# Reading a minibinder's interface with a dienelactone hydrolase domain

The surface this binder covers on its target, a dienelactone hydrolase domain-containing protein, is a helical stretch with neighbouring loops, mixing charged and nonpolar side chains.

Target sequence: MLRETIDIPTSAGTAEAYVTRPDEHDHPGVLLYMDAIGIRPRLRDMADRIAGWGYVVMVPNLFYRDGTIDDLQPRVDLTVAGNREAFFAEAMPRVHALVPELAAADADIYVHRLQHLPGVRDSPIGCVGYCMGGALSLRSAGLHSNAVAAAASFHGGNLVTDAETSPHLIATRSRARLYLGHADNDPSMPRDKIAVLESAFESAGLLFVSKVYPEAAHGFTMADTPVYQEDGAERHFTALEDLFHHGLMQ

Starting minibinder, 67 residues: MKMTAEEIREYIKKNYPELYEAYKKARAEGKLLELKNSDLDEEERIMLAVIGLYDEDATEEELKQLR

Every structure and outcome here is a computer prediction, with no bench measurement behind it. Each mutant carries one or more swaps in the binder and is compared with the incumbent, the best design so far. The first incumbent is the starting design, which has no reliably predicted position on the target.

## 1. Tyrosine 16 to phenylalanine

Binder Tyr16 lies in a loop and has no contacts we can trust. Against the target, this mutant is predicted to perform on par with the incumbent, which stays. The pose remains uncertain, so we learn little about the missing hydroxyl.

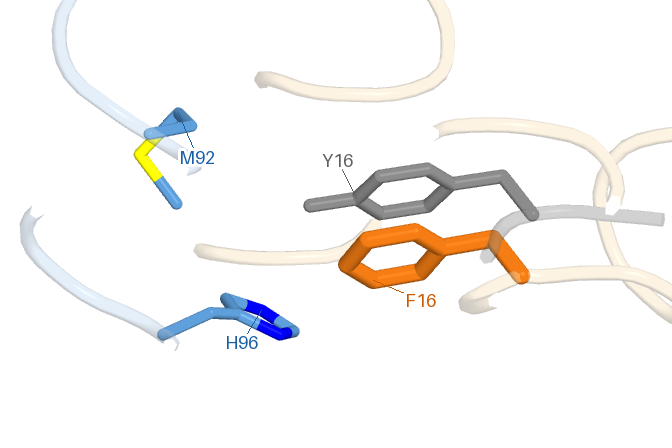
Tyrosine 16 to phenylalanine with target Met92 and His96; close-ups show the old side chain in gray, the new one in orange and target residues in blue. Only one of the repeated predictions is pictured each time, with dashes for its possible hydrogen bonds; only those that persist from model to model count as bonds in the text.

## 2. Methionine 1 to glutamine, aspartate 41 to tyrosine

Both binder residues sit in loops, without established partners. The mutant is predicted to bind worse and is dropped. It has no dependable pose either, so contacts cannot explain the decline.

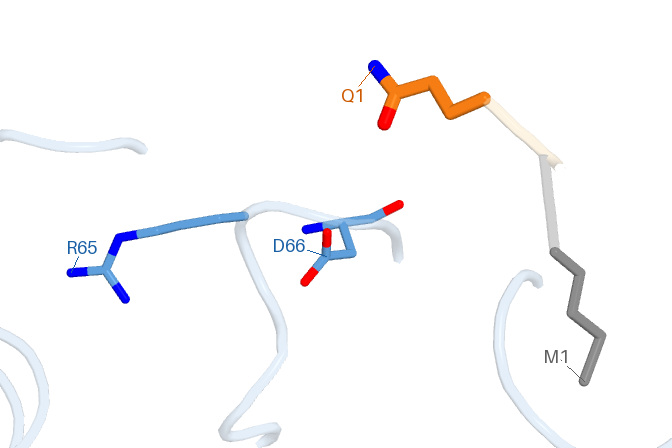
Methionine 1 to glutamine with target Arg65 and Asp66, the old binder overlaid on the new pose.

## 3. Aspartate 41 to leucine, valine 50 to tyrosine

Binder Asp41 is in a loop and Val50 in helix 4, neither with a known contact. The predicted result is poorer binding, and the incumbent stands. Placement is still unresolved, and neither swap can be singled out.

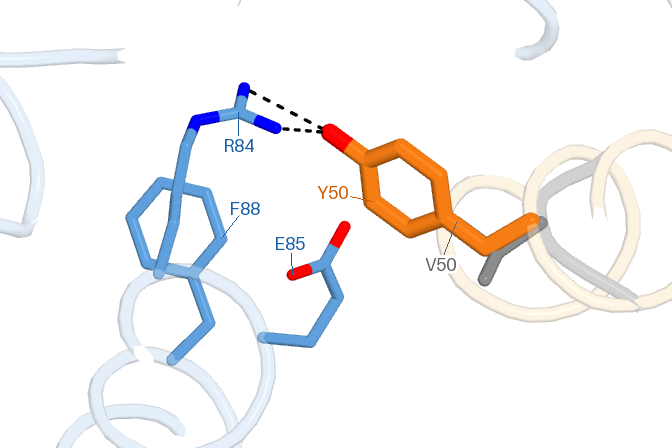
Valine 50 to tyrosine with target Arg84, Glu85 and Phe88, the old binder overlaid on the new pose.

## 4. Glutamate 42 to tryptophan

Binder Glu42, in helix 4, has no assigned partner. With this swap, predicted binding improves greatly, and the mutant becomes the incumbent.

A credible pose appears, with Trp42 against target Met92, Cys131 and His218. A broad aromatic ring can bury much more nonpolar surface than glutamate, without the cost of stripping water from a charge, so it probably acts as an anchor.

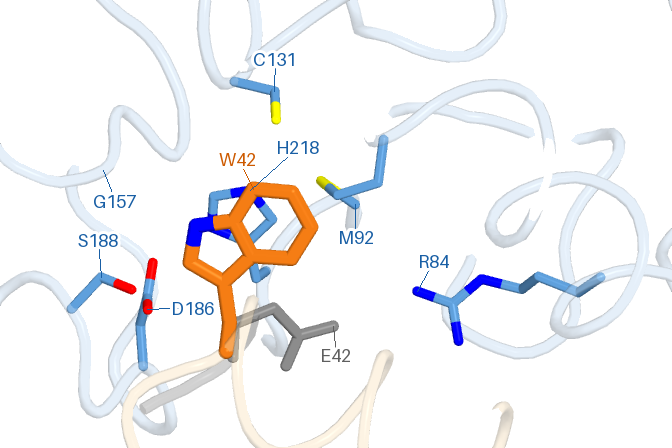
Glutamate 42 to tryptophan with target residues including Met92, Cys131 and His218.

## 5. Glutamate 43 to tyrosine

Next along helix 4, binder Glu43 rests on target Met92 and hydrogen-bonds to target His96. Modelling the swap suggests poorer binding, so Glu43 stays.

Tyr43 meets target Val95 instead. Binder Tyr16 also loses its packing and hydrogen bond with His96, and binder Trp42 leaves Met92. The ring seems to disturb a polar arrangement that glutamate suits.

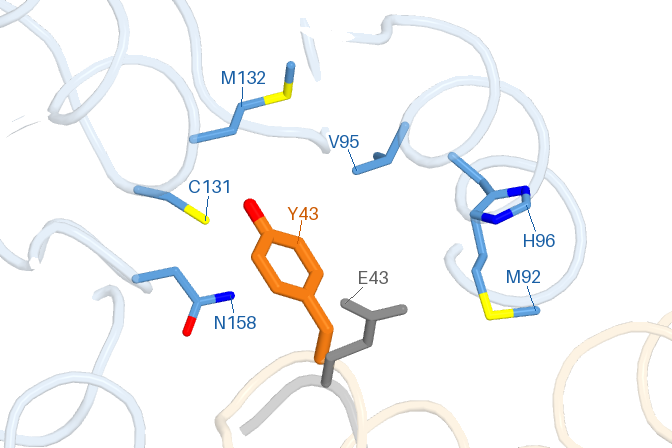
Glutamate 43 to tyrosine with target residues including Met92, Val95 and His96.

## 6. Valine 50 to asparagine

Binder Val50 now lies against target Glu85 and Ala89. Once asparagine is introduced, the design is expected to bind far more weakly, and it is discarded.

The pose becomes uncertain again. An amide pressed between two helices may find no hydrogen-bond partners, and asparagine is also a poor helix former.

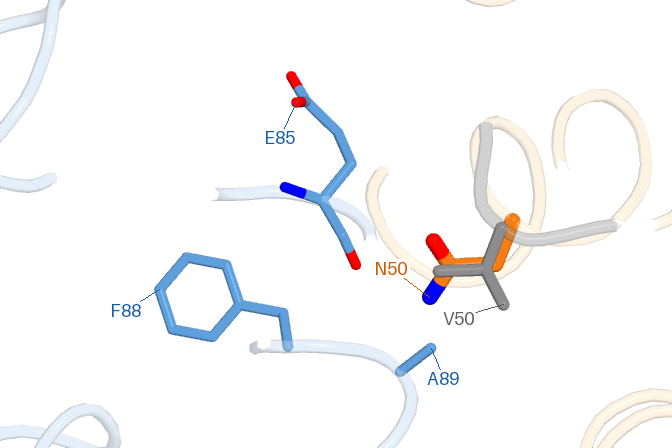
Valine 50 to asparagine with target Glu85, Phe88 and Ala89.

## 7. Arginine 67 to isoleucine

The binder's last residue, Arg67, touches target Ala81. Against the target, the mutant is predicted to outperform the incumbent, and it takes over.

Ile67 covers both Ala81 and Gly82 of the target. These tiny loop residues offer no charge to pair with, which plausibly favors a compact nonpolar partner. Elsewhere, binder Met1 gains a backbone-to-backbone hydrogen bond with target Asp66, while binder Val50 leaves target Glu85.

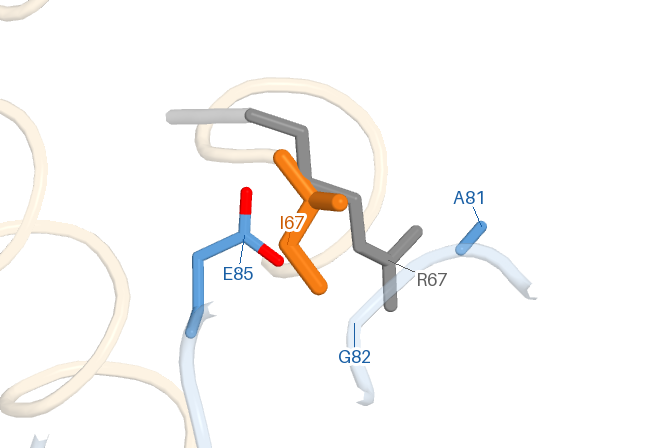
Arginine 67 to isoleucine with target Ala81, Gly82 and Glu85.

## 8. Methionine 1 to histidine, lysine 2 to arginine

In the binder's opening loop, Met1 makes that backbone bond to target Asp66, and Lys2 only grazes target Glu90. The mutant is predicted to bind better, and both swaps carry forward.

His1 makes only glancing contacts. Arg2 packs against target Glu90, forms a salt bridge with it and hydrogen-bonds to the backbone of target Gln73, despite nearby positive charges on target Arg75 and Arg94. Its guanidinium group can serve several partners at once, which may explain the gain, though the swaps are not separated. Among other shifts, binder Leu53 moves from target Ala86 to Gly82, and binder Tyr16 loses its bond to target His96.

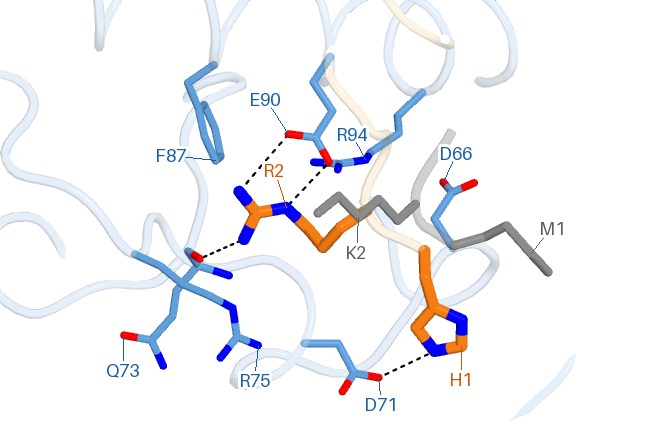
Methionine 1 to histidine and lysine 2 to arginine with target residues including Asp66, Gln73, Arg75, Glu90 and Arg94.

## 9. Arginine 27 to lysine, leucine 53 to isoleucine

Binder Arg27, in helix 2, has no lasting target contact, while Leu53, in helix 4, rests on target Gly82. Here the prediction is weaker binding, and neither swap is kept.

Lys27 stays clear of the target, and Ile53 lies on target Glu85 and Ala86. The altered packing may be responsible, but this pair cannot establish that.

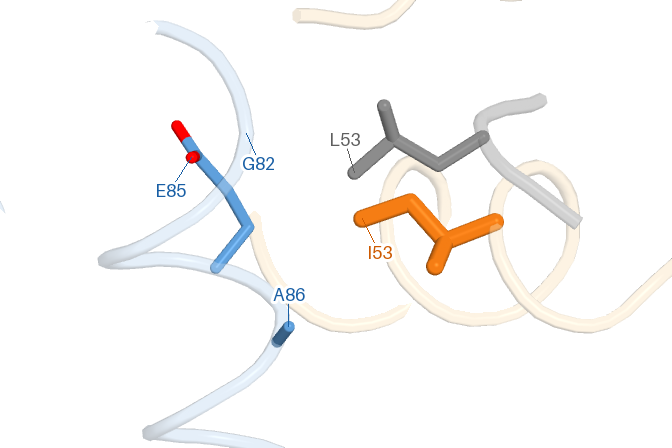
Leucine 53 to isoleucine with target Gly82, Glu85 and Ala86.

## 10. Aspartate 39 to serine, leucine 53 to isoleucine

Binder Asp39 is a loop residue with no regular partner, and Leu53 touches target Gly82. With these swaps, computed binding deteriorates, so the incumbent remains.

Ser39 gains no partner and Ile53 still meets Gly82, leaving the decline unexplained.

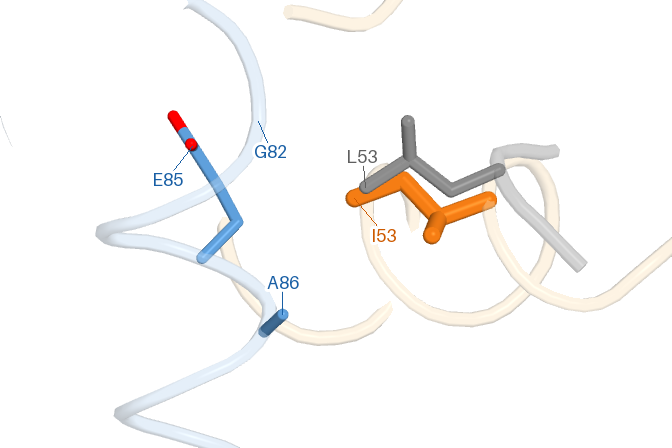
Leucine 53 to isoleucine in this mutant, with target Gly82, Glu85 and Ala86.

## 11. Isoleucine 8 to leucine, glutamate 43 to tyrosine, alanine 49 to isoleucine

Binder Ile8, in helix 1, lies on target Glu90. In helix 4, Glu43 engages target Met92 and His96, and Ala49 touches target Glu85. Modelling suggests much poorer binding, and the set is rejected.

Leu8 shifts to target Ala89, Ile49 stays on Glu85, and Tyr43 keeps Met92 without the His96 hydrogen bond. Binder Ile67 also leaves target Gly82. Tyr43 was unfavorable alone and probably contributes, though the other swaps may too.

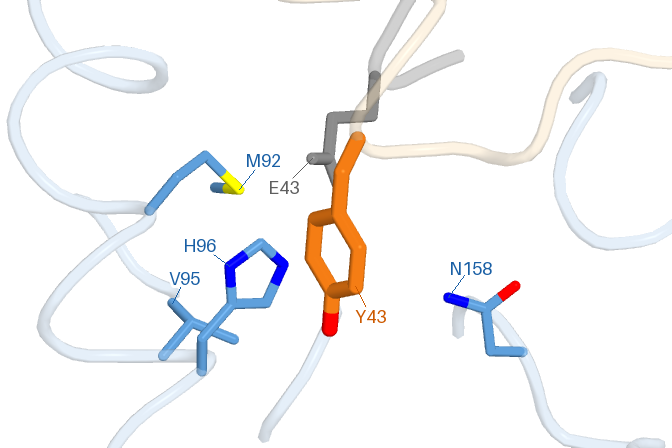
Glutamate 43 to tyrosine with target Met92, Val95, His96 and Asn158.

## 12. Leucine 53 to isoleucine

This time the only swap is at binder Leu53, which rests on target Gly82. Once it is introduced, predicted binding is far weaker, so leucine stays.

Ile53 still touches Gly82, so the contacts give no explanation. Isoleucine branches closer to the backbone, which may suit this helix or its fit less well. The swap could also account for the smaller declines in mutants 9 and 10.

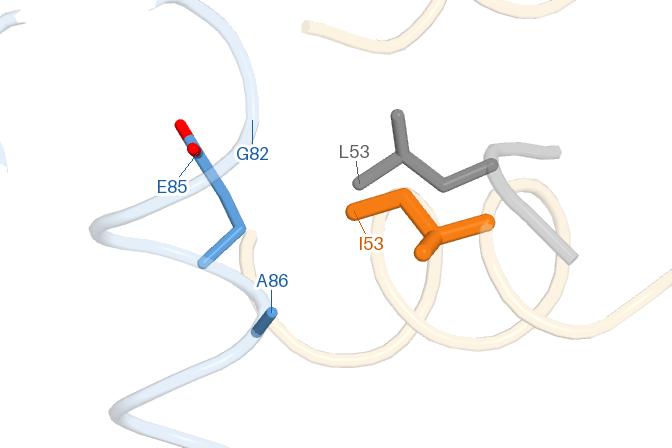
Leucine 53 to isoleucine alone, with target Gly82, Glu85 and Ala86.

## 13. Proline 17 to lysine, arginine 27 to lysine, valine 50 to alanine

Binder Pro17 and Arg27, both in helix 2, make no persistent target contact. Val50 lies against target Glu85 and Ala89. Against the target, this mutant is predicted to perform better, and it becomes the incumbent with all three swaps.

Neither lysine engages the target, and Ala50 just brushes Glu85 and Ala89. Yet binder Tyr16 regains its hydrogen bond to target His96, Leu53 reaches target Ala86, and Tyr54 bonds to that alanine's backbone. A smaller residue may let helix 4 settle closer, or replacing proline may adjust the loop holding Tyr16. No swap earns the credit alone.

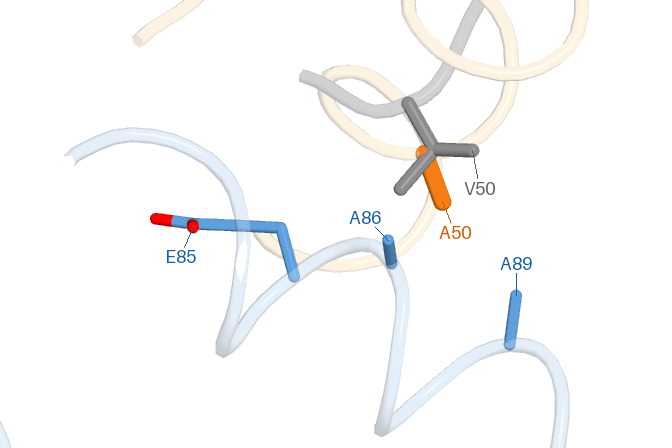
Valine 50 to alanine with target Glu85, Ala86 and Ala89.

## 14. Tyrosine 16 to phenylalanine, alanine 50 to lysine

Binder Tyr16 hydrogen-bonds to target His96, and Ala50 skims target Glu85 and Ala89. The mutant is predicted to bind far worse and is dropped.

No reliable pose survives. Phenylalanine lacks the bonding hydroxyl, and lysine puts a long, charged chain where space seems limited. Either could matter, since the neutral result for Phe16 in mutant 1 came from a design without a settled interface.

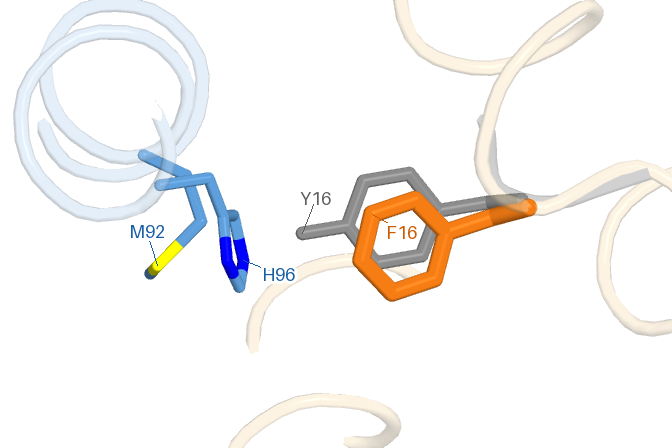
Tyrosine 16 to phenylalanine with target Met92 and His96, the mutant overlaid on the earlier design's pose.

## 15. Isoleucine 46 to proline

Binder Ile46, within helix 4, packs against target Glu85 and Phe88. The forecast here is much weaker binding, and the incumbent holds.

Pro46 keeps only Phe88. Contacts shift elsewhere too, with binder Ile8 leaving target Glu90 and binder Tyr11 bonding to target His96. Proline cannot donate a backbone hydrogen bond, so it likely distorts the helix that carries Trp42.

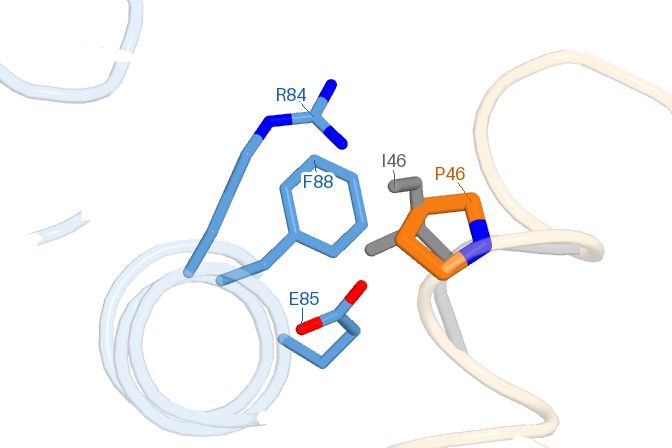
Isoleucine 46 to proline with target Arg84, Glu85 and Phe88.

## 16. Tryptophan 42 to valine, methionine 47 to tyrosine, tyrosine 54 to phenylalanine

All three sit in binder helix 4. Trp42 now contacts target Phe88 and His218, Met47 covers target Ala89 and Met92, and Tyr54 lies on target Ala86 and Ala89, bonding to the Ala86 backbone. With these swaps, predicted binding deteriorates sharply, and none is kept.

Val42 touches target Pro187 instead, Tyr47 keeps methionine's partners, and Phe54 only grazes Ala86. Losing both the aromatic anchor and a hydrogen bond is a plausible cause, though their shares are unknown.

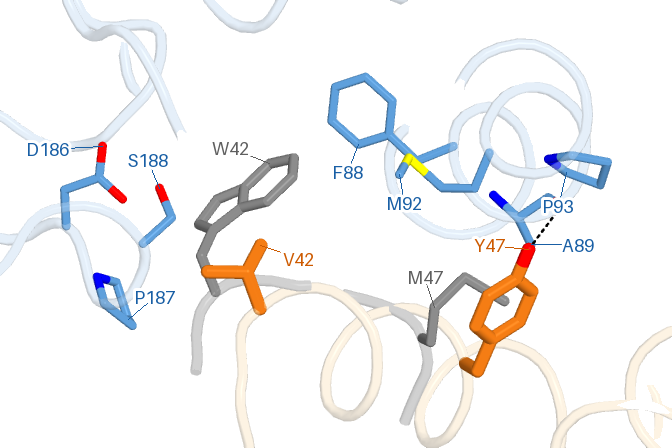
Tryptophan 42 to valine and methionine 47 to tyrosine with target residues including Phe88, Ala89, Met92 and Pro187.

## 17. Isoleucine 8 to tyrosine

Binder Ile8 now rests on target Ala89 and Glu90. Modelling the swap suggests far poorer binding, so isoleucine remains.

Tyr8 hydrogen-bonds to the Ala89 backbone and packs on Ala89 and target Pro93. However, binder Arg2 leaves target Asp71, and binder Leu53 leaves target Gly82 and Glu85. The larger ring may tilt the binder, costing more than the new bond supplies.

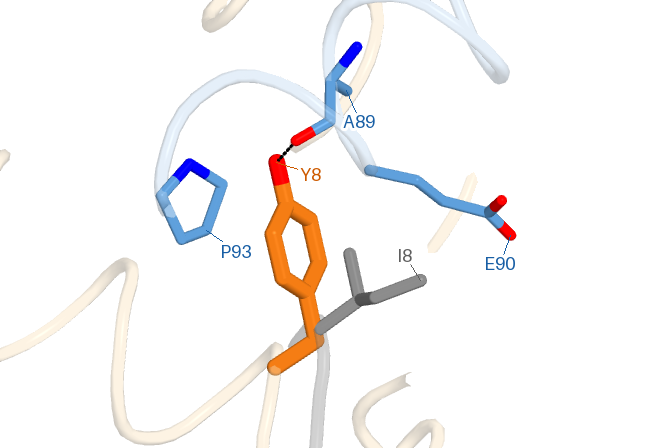
Isoleucine 8 to tyrosine with target Ala89, Glu90 and Pro93.

## 18. Arginine 2 to tyrosine

Binder Arg2 packs against target Asp71 and Arg75 and forms a salt bridge with target Glu90, close to the like charges of Arg75 and Arg94. Once tyrosine is introduced, the design is expected to bind more weakly, and it is set aside.

Tyr2 retains only Asp71. The salt bridge seems worth more than relief from repulsion. Since lysine hardly reached Glu90, arginine's shape may matter along with its charge.

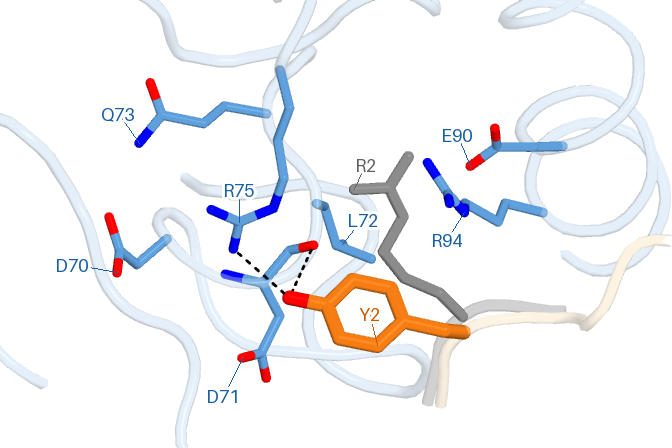
Arginine 2 to tyrosine with target residues including Asp71, Arg75, Glu90 and Arg94.

## What this target wants from a binder

The best design is mutant 13, which carries His1, Arg2, Lys17, Lys27, Trp42, Ala50 and Ile67. It has a confidently modelled interface and is predicted to bind far better than the start.

Final sequence: HRMTAEEIREYIKKNYKELYEAYKKAKAEGKLLELKNSDLDWEERIMLAAIGLYDEDATEEELKQLI

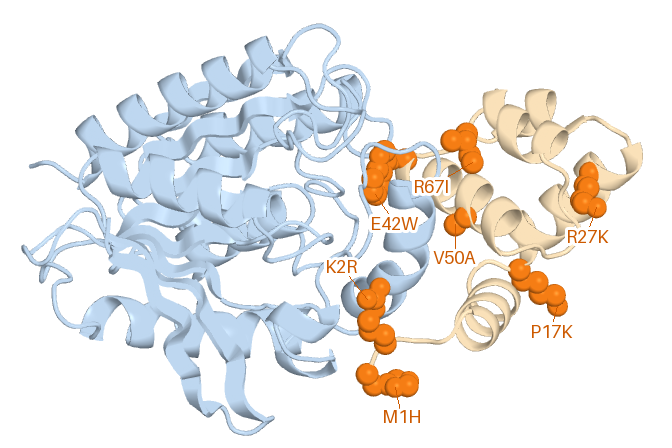
The final complex, with the target pale blue, the binder pale orange and side chains that differ from the start as orange spheres.

The predictions favor laying binder helix 4 along the target helix around Glu85 to His96. That means a large aromatic anchor, Trp42, against target Phe88 and His218, followed by nonpolar packing from Ile46, Met47 and Leu53. Position 50 appears best kept small and nonpolar. Compact hydrophobic residues complete the fit, with binder Ile8 on target Ala89 and Glu90 and binder Ile67 on target Ala81 and Gly82.

The favored polar pairings are binder Arg2 with target Glu90, binder Glu43 and Tyr16 with target His96, and binder Tyr54 with the target Ala86 backbone. Support for the two tyrosines is less direct, because their losses came alongside other swaps.

The predictions argue against proline at binder position 46, asparagine and probably lysine at 50, isoleucine at 53, and tyrosine at 2, 8 or 43. They favor judging each swap by the whole interface, since a new local contact can come with losses farther away.